Client: My target is a DUF1311 domain-containing protein from Bacteroidota: MKKNLLTVLLLLLSVGITQAQTREKAQTQDAETKEAINAFKTVDAELNAVFSKILTQYKSDTEFIKNVKEAQELWLKFRAAEVKAKFPDRTPGTYASGHTICVNDYLTELTVSRIVTLKIWLNGTYEGDICSGSVKIN

The starting design is a 69-residue minibinder: SRRLYILLYFAVQSVYDGNIAFAKVLLSQAVKGAPHLSDEEREAISSVGRLIEEGERRAAADDDDDDDD

How does it sit?

Consultant: The structures and outcomes here all come from computation, not experiment. The binder's second helix lies against target helices: Phe22 meets target Val43, Glu46 and Ile115, Val25 meets target Ala39, Thr42 and Val43, and Leu26 meets target Val112. Further along, Gln29 rests on target Thr108 and Glu109, and Lys32 forms a salt bridge with target Asp105. From the first helix, Phe10 covers target Val116 and Lys119, while Gln13 hydrogen-bonds to target Lys119 and Asn123. The loop residue Asn19 bonds to target Glu46.

Client: What do Tyr5Arg, Phe10Asp and Val25Ala do in the first round?

Consultant: They are predicted to be strongly deleterious, so the starting design remains the template, our running best. No reliable pose emerges. Binder Tyr5 has no stable contact to lose, but aspartate puts a charge in place of a packing ring, and alanine trims Val25. Either could plausibly undermine the interface.

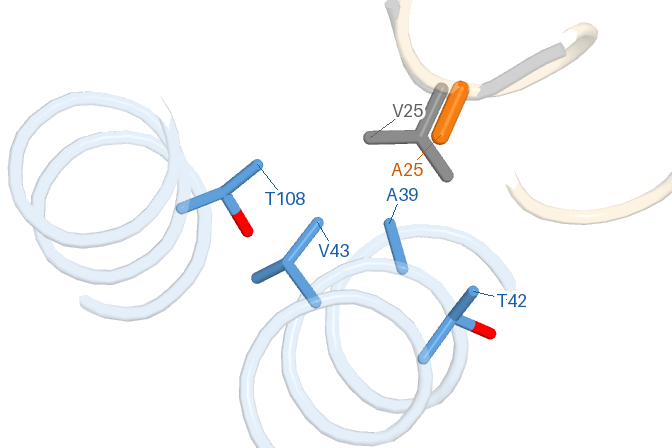
Val25Ala overlaid on the earlier pose, with the old side chain gray, the new one orange, and target Ala39, Thr42, Val43 and Thr108 blue. Only one of the repeated predictions is pictured each time, with dashes for its possible hydrogen bonds; a bond that most other predictions lack is treated as absent in the text.

Client: What about Phe10Tyr with Gln29Val?

Consultant: Predicted affinity rises, and both enter the template. Tyr10 keeps the packing against target Val116 and Lys119 and adds a hydrogen bond to target Asn123, which binder Gln13 gives up. Position 29 moves from target Thr108 and Glu109 to Val112, a hydrophobic partner suited to valine. Binder Arg3 also gains a bond to target Ser113. Neither substitution can be credited alone.

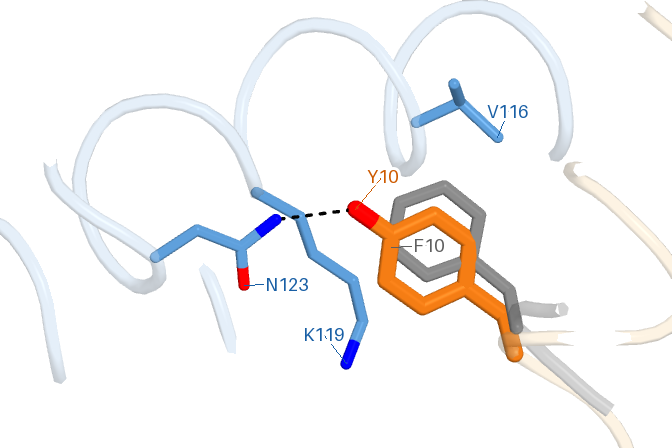
Phe10Tyr beside target Val116, Lys119 and Asn123.

Client: And Phe22Leu, Lys24Arg and Ser47Ala?

Consultant: This set is expected to hurt and is not kept. Leu22 retains target Glu46 but trades Val43 and Ile115 for Thr42, while binder positions 24 and 47 make no lasting contact. Tyr10 gains target Ile115, yet binder Arg3, Tyr10 and Asn19 lose hydrogen bonds, which may account for the decline.

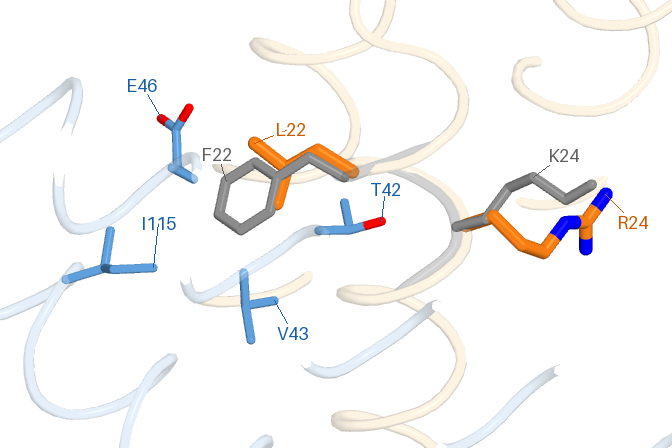
Phe22Leu and Lys24Arg, shown with target Thr42, Val43, Glu46 and Ile115.

Client: How do Arg3His, Leu7Tyr and Val25Met fare?

Consultant: Predicted affinity falls sharply, and the template stays. With no dependable pose, only the old contacts offer clues. Histidine would probably forfeit Arg3's salt bridge to target Glu109. Tyrosine adds bulk where Leu7 grazes target Val112 and Val116, and methionine may be too long for Val25's seat.

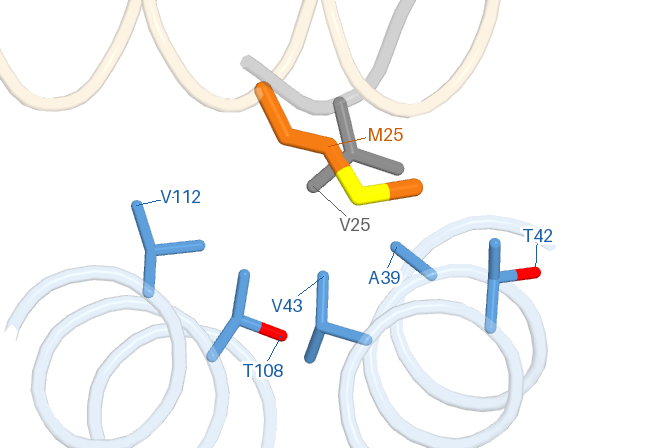
Val25Met among target Ala39, Thr42, Val43, Thr108 and Val112.

Client: The next round combines Tyr16Glu, Phe22Leu and Ser28Lys.

Consultant: It is predicted to boost binding, and all three join the template. Leu22 again meets target Thr42 and Glu46, Lys28 brushes the oppositely charged target Glu35, and position 16 still has no stable partner. Binder Tyr10 leaves target Val116 and Asn123 to pack against Ile115 and Glu46, hydrogen-bonding to the latter, while Gln13 loses its bond to target Lys119. The tyrosine's new seat may be the benefit. Since Phe22Leu also appears in a losing set, its own effect is unclear.

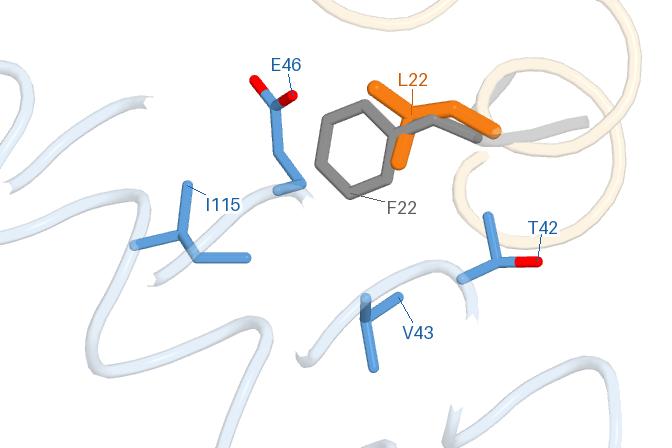
Phe22Leu with target Thr42, Val43, Glu46 and Ile115.

Client: What comes of Glu40Asp and Ser47Ala?

Consultant: They are predicted to be neutral and are not adopted. Both lie on the binder's third helix, with no persistent target contact before or after.

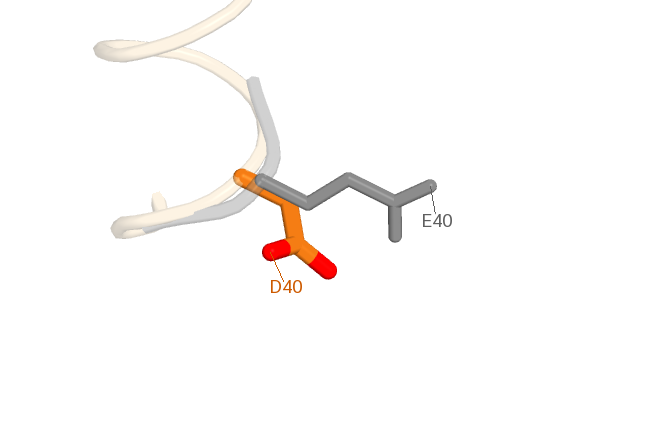
Glu40Asp, with no target residue near enough to draw.

Client: And Val25Ala with Val48Thr?

Consultant: Predicted affinity is much lower, so the template holds. Ala25 only skims target Ala39, losing Thr42 and Val43, while binder position 48 stays uninvolved. The pose shifts: Arg3 and Leu7 engage target Glu109, and Tyr10 loses target Glu46 and Lys119. This suggests that valine's branched side chain helps seat the binder, though an effect of Val48Thr on the fold cannot be excluded.

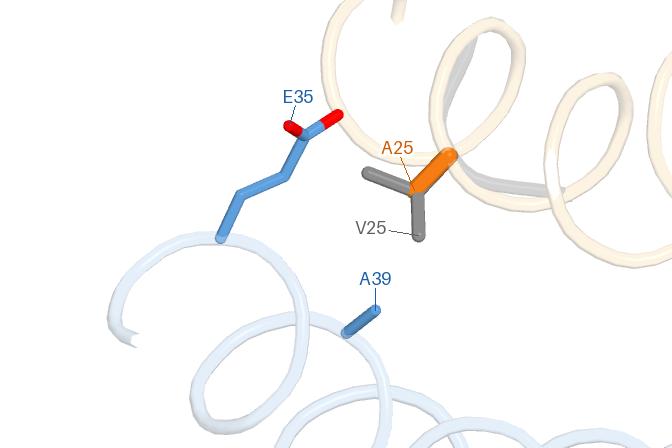
Val25Ala near target Glu35 and Ala39, with the old binder overlaid on the new pose.

Client: What about Ile45Val and Asp66Ser?

Consultant: Predicted affinity is about the same, and neither is retained. These third-helix positions have no steady hold on the target in either form, although the pose moves and binder Ile6 loses its packing against target Val116.

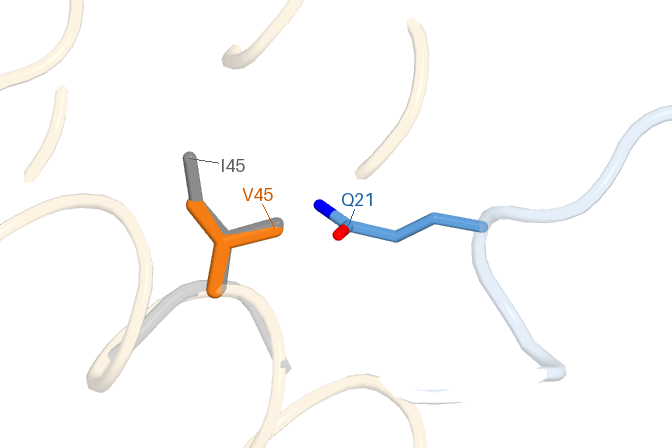
Ile45Val and target Gln21, with the old binder overlaid on the new pose.

Client: How about Arg3Leu, Ala21Val and Lys28Phe?

Consultant: They are predicted to diminish binding and are dropped. Val21 sits more firmly on target Thr42, and Phe28 exchanges a light touch on target Glu35 for packing against Asp105. However, Leu3 loses a faint contact with target Ser113, and Val25 loses target Thr42. Val21 may be competing with Val25, and a nonpolar ring is a poor partner for aspartate.

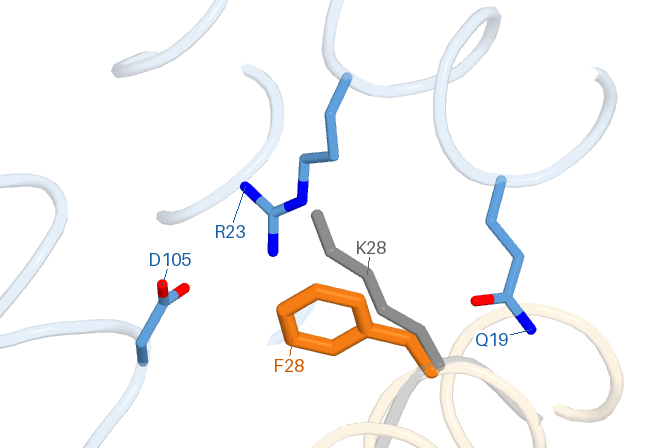
Lys28Phe with target Gln19, Arg23 and Asp105, the old binder overlaid on the new pose.

Client: And Ala23Gly with Arg50Ala?

Consultant: The pair is predicted to be neutral, leaving the template unchanged. Neither binder position engages the target before or after, and glycine's usual cost to a helix is not evident.

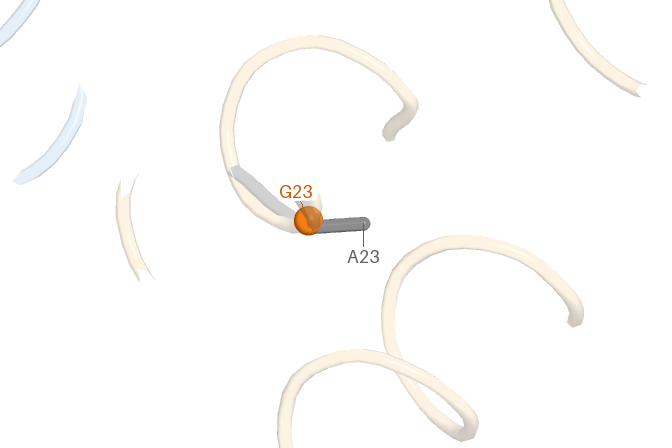
Ala23Gly, with no target residue within drawing range.

Client: What happens with Leu7Tyr, Tyr10Phe and Leu22Gln?

Consultant: They are expected to hurt badly, and none is kept. The binder cannot be placed with confidence. Phenylalanine lacks the hydroxyl that Tyr10 offers target Glu46, glutamine makes the contact with target Thr42 and Glu46 more polar, and Tyr7 may crowd target Val112 and Val116. The starting design docks with Phe10, so the missing hydroxyl is unlikely to explain everything.

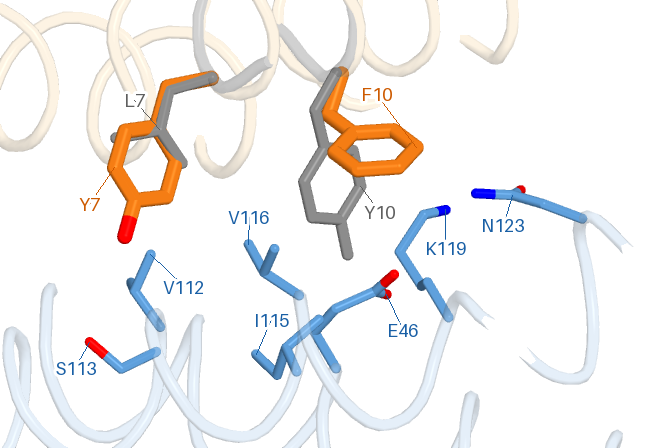
Tyr10Phe and Leu7Tyr overlaid on the earlier pose, with target residues including Glu46, Val112, Val116 and Lys119.

Client: And Leu7Ile, Tyr10Val and Lys28Arg?

Consultant: Predicted affinity falls, and the template stands. Ile7 settles against target Val112, Arg28 grazes target Ala39 instead of Glu35, and Gln13 regains its bond to target Lys119. But Val10 keeps only target Lys119, apparently too short to reach Glu46 and Ile115.

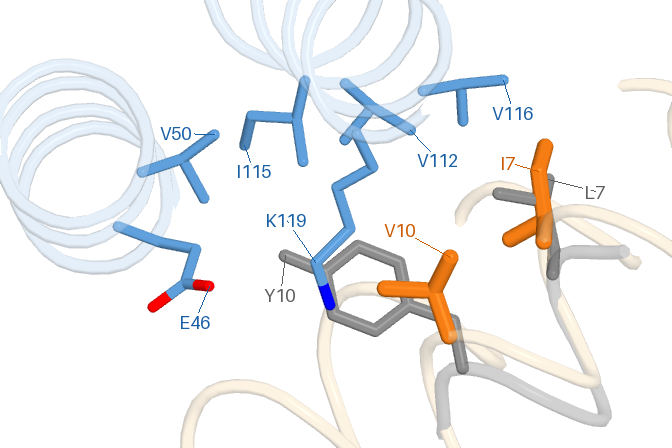
Tyr10Val and Leu7Ile with target residues including Glu46, Val112, Ile115 and Lys119.

Client: What do Arg3Gln, Ala21Ser and Lys28Arg give?

Consultant: Predicted affinity holds roughly level, so they are not carried forward. Gln3 loses a slight contact with target Ser113, Ser21 skims target Thr42 as alanine does, and Arg28 brushes target Glu35 and Ala39. These peripheral positions seem tolerant of mild polar substitutions.

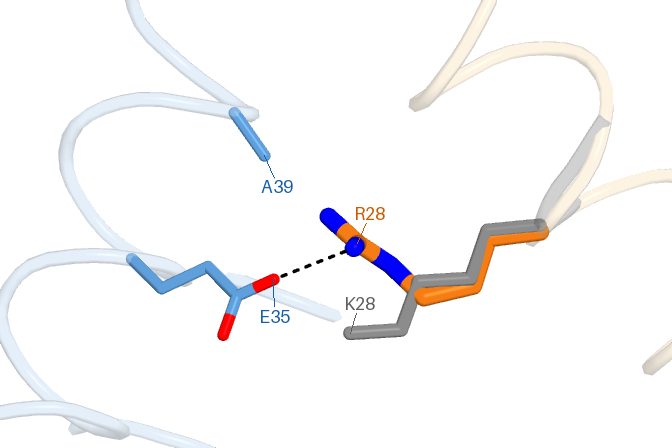
Lys28Arg near target Glu35 and Ala39.

Client: How does a round of Tyr10Glu, Ala21Arg and Val29Leu go?

Consultant: It is predicted to be deleterious and is set aside. Glu10 forms a salt bridge with target Lys119, as Arg3 does with target Glu109. Arg21 leans on target Thr42, and Leu29 extends to target Thr108 and Glu109. These gains seem not to repay the loss of target Glu46 and Ile115 by position 10, and of target Val43 by Val25.

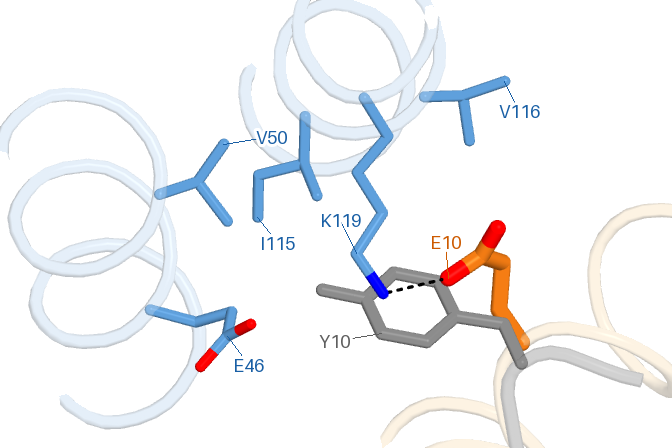
Tyr10Glu with target residues including Glu46, Ile115 and Lys119.

Client: What about Tyr10Met with Gln13Trp?

Consultant: Predicted affinity is lower, so the template is retained. Met10 contacts target Val116 in place of Glu46, Ile115 and Lys119, and Trp13 loses glutamine's light touch on target Lys119. Hydrophobic bulk alone does not appear to replace tyrosine.

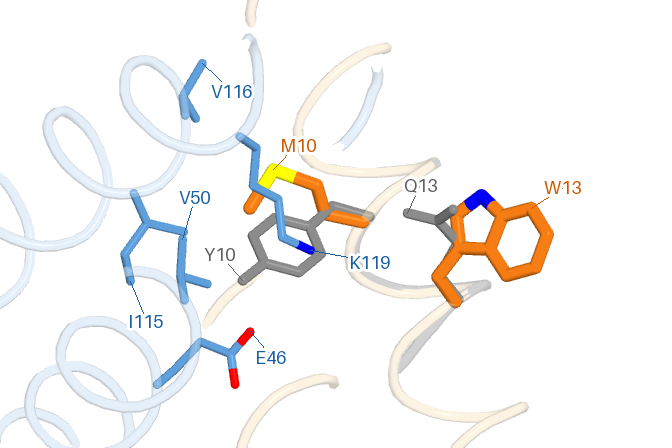
Tyr10Met and Gln13Trp with target residues including Glu46, Val116 and Lys119.

Client: And Arg3His, Tyr10Asn and Ala21His?

Consultant: They are predicted to diminish binding greatly and are discarded. Asn10 hydrogen-bonds to target Lys119 but loses the ring's packing and the bond to target Glu46. His3 has no steady partner, and His21 still only grazes target Thr42. Losing tyrosine probably contributes, but the contacts do not explain why this drop is so large.

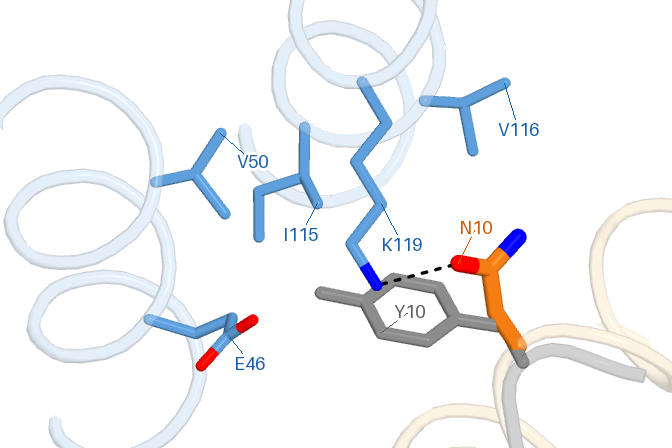
Tyr10Asn with target residues including Glu46, Ile115 and Lys119.

Client: What do Tyr10Leu, Leu22Phe and Val29His do?

Consultant: They are expected to hurt, and the template stays. Phe22 recovers target Val43 and Ile115, while His29 leaves target Val112 for Thr108 and Glu109, bonding to the latter. Binder Arg3 and Gln13 gain polar contacts too. Yet Leu10 retains only target Lys119, again suggesting that gains elsewhere do not make up for tyrosine.

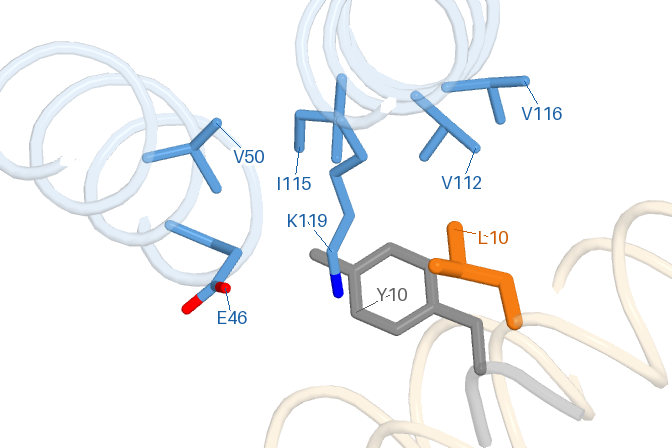
Tyr10Leu with target residues including Glu46, Ile115 and Lys119.

Client: And Arg3Asn, Leu22Tyr and Val25Gly?

Consultant: Predicted affinity falls steeply, and none is adopted. There is no trustworthy pose. Glycine removes the side chain that sits against target Ala39, Thr42 and Val43, and may loosen the helix. Tyr22 might also fit poorly by target Thr42 and Glu46, whereas binder Arg3 has little contact to lose.

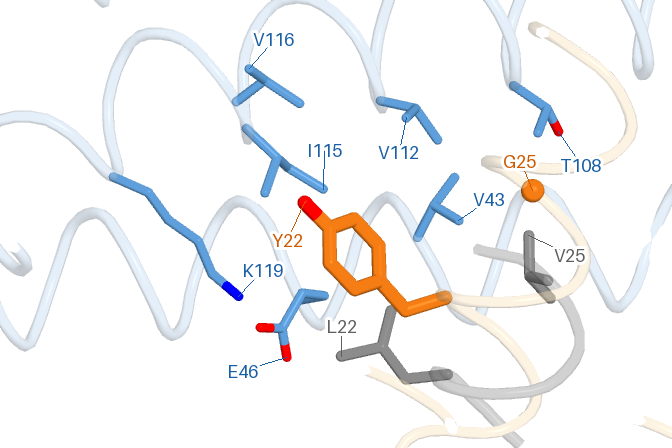
Leu22Tyr and Val25Gly with target residues including Val43, Glu46, Val112 and Ile115.

Client: Which design is best overall?

Consultant: The template from round five, carrying Phe10Tyr, Tyr16Glu, Phe22Leu, Ser28Lys and Gln29Val, has higher predicted affinity than the start and a confidently modelled interface: SRRLYILLYYAVQSVEDGNIALAKVLLKVAVKGAPHLSDEEREAISSVGRLIEEGERRAAADDDDDDDD

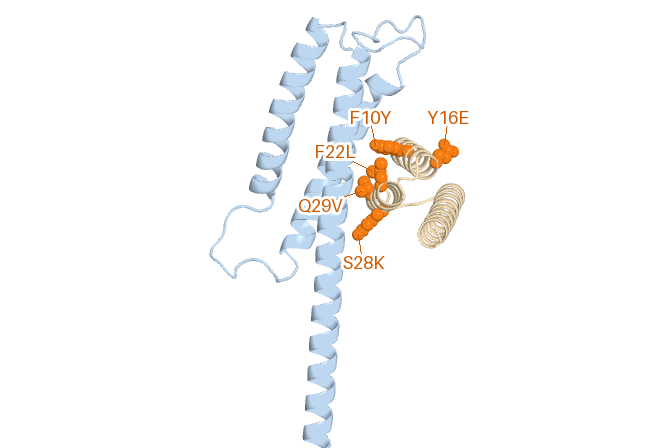
The final complex, with the target pale blue, the binder pale orange and side chains that differ from the start as orange spheres.

Client: What does this target want from a binder?

Consultant: The predictions favor a compact hydrophobic face with polar contacts at its edges, though grouped substitutions make each residue's role an inference. Binder position 10 favors tyrosine, whose ring lies against target Ile115 and Lys119 while its hydroxyl can bond to target Glu46. Position 25 favors valine against target Ala39, Thr42 and Val43. In support, Leu22 meets target Thr42 and Glu46, aliphatic Leu26 and Val29 cover target Val112, Ile6 covers target Val116, and positive Lys32 pairs with target Asp105.

The predictions argue against replacing Tyr10, shrinking or lengthening Val25 and, less certainly, putting tyrosine at binder position 7 or bulky residues at 21. The third-helix substitutions show no predicted gain, and new peripheral contacts do not appear worth disturbing Tyr10 or Val25.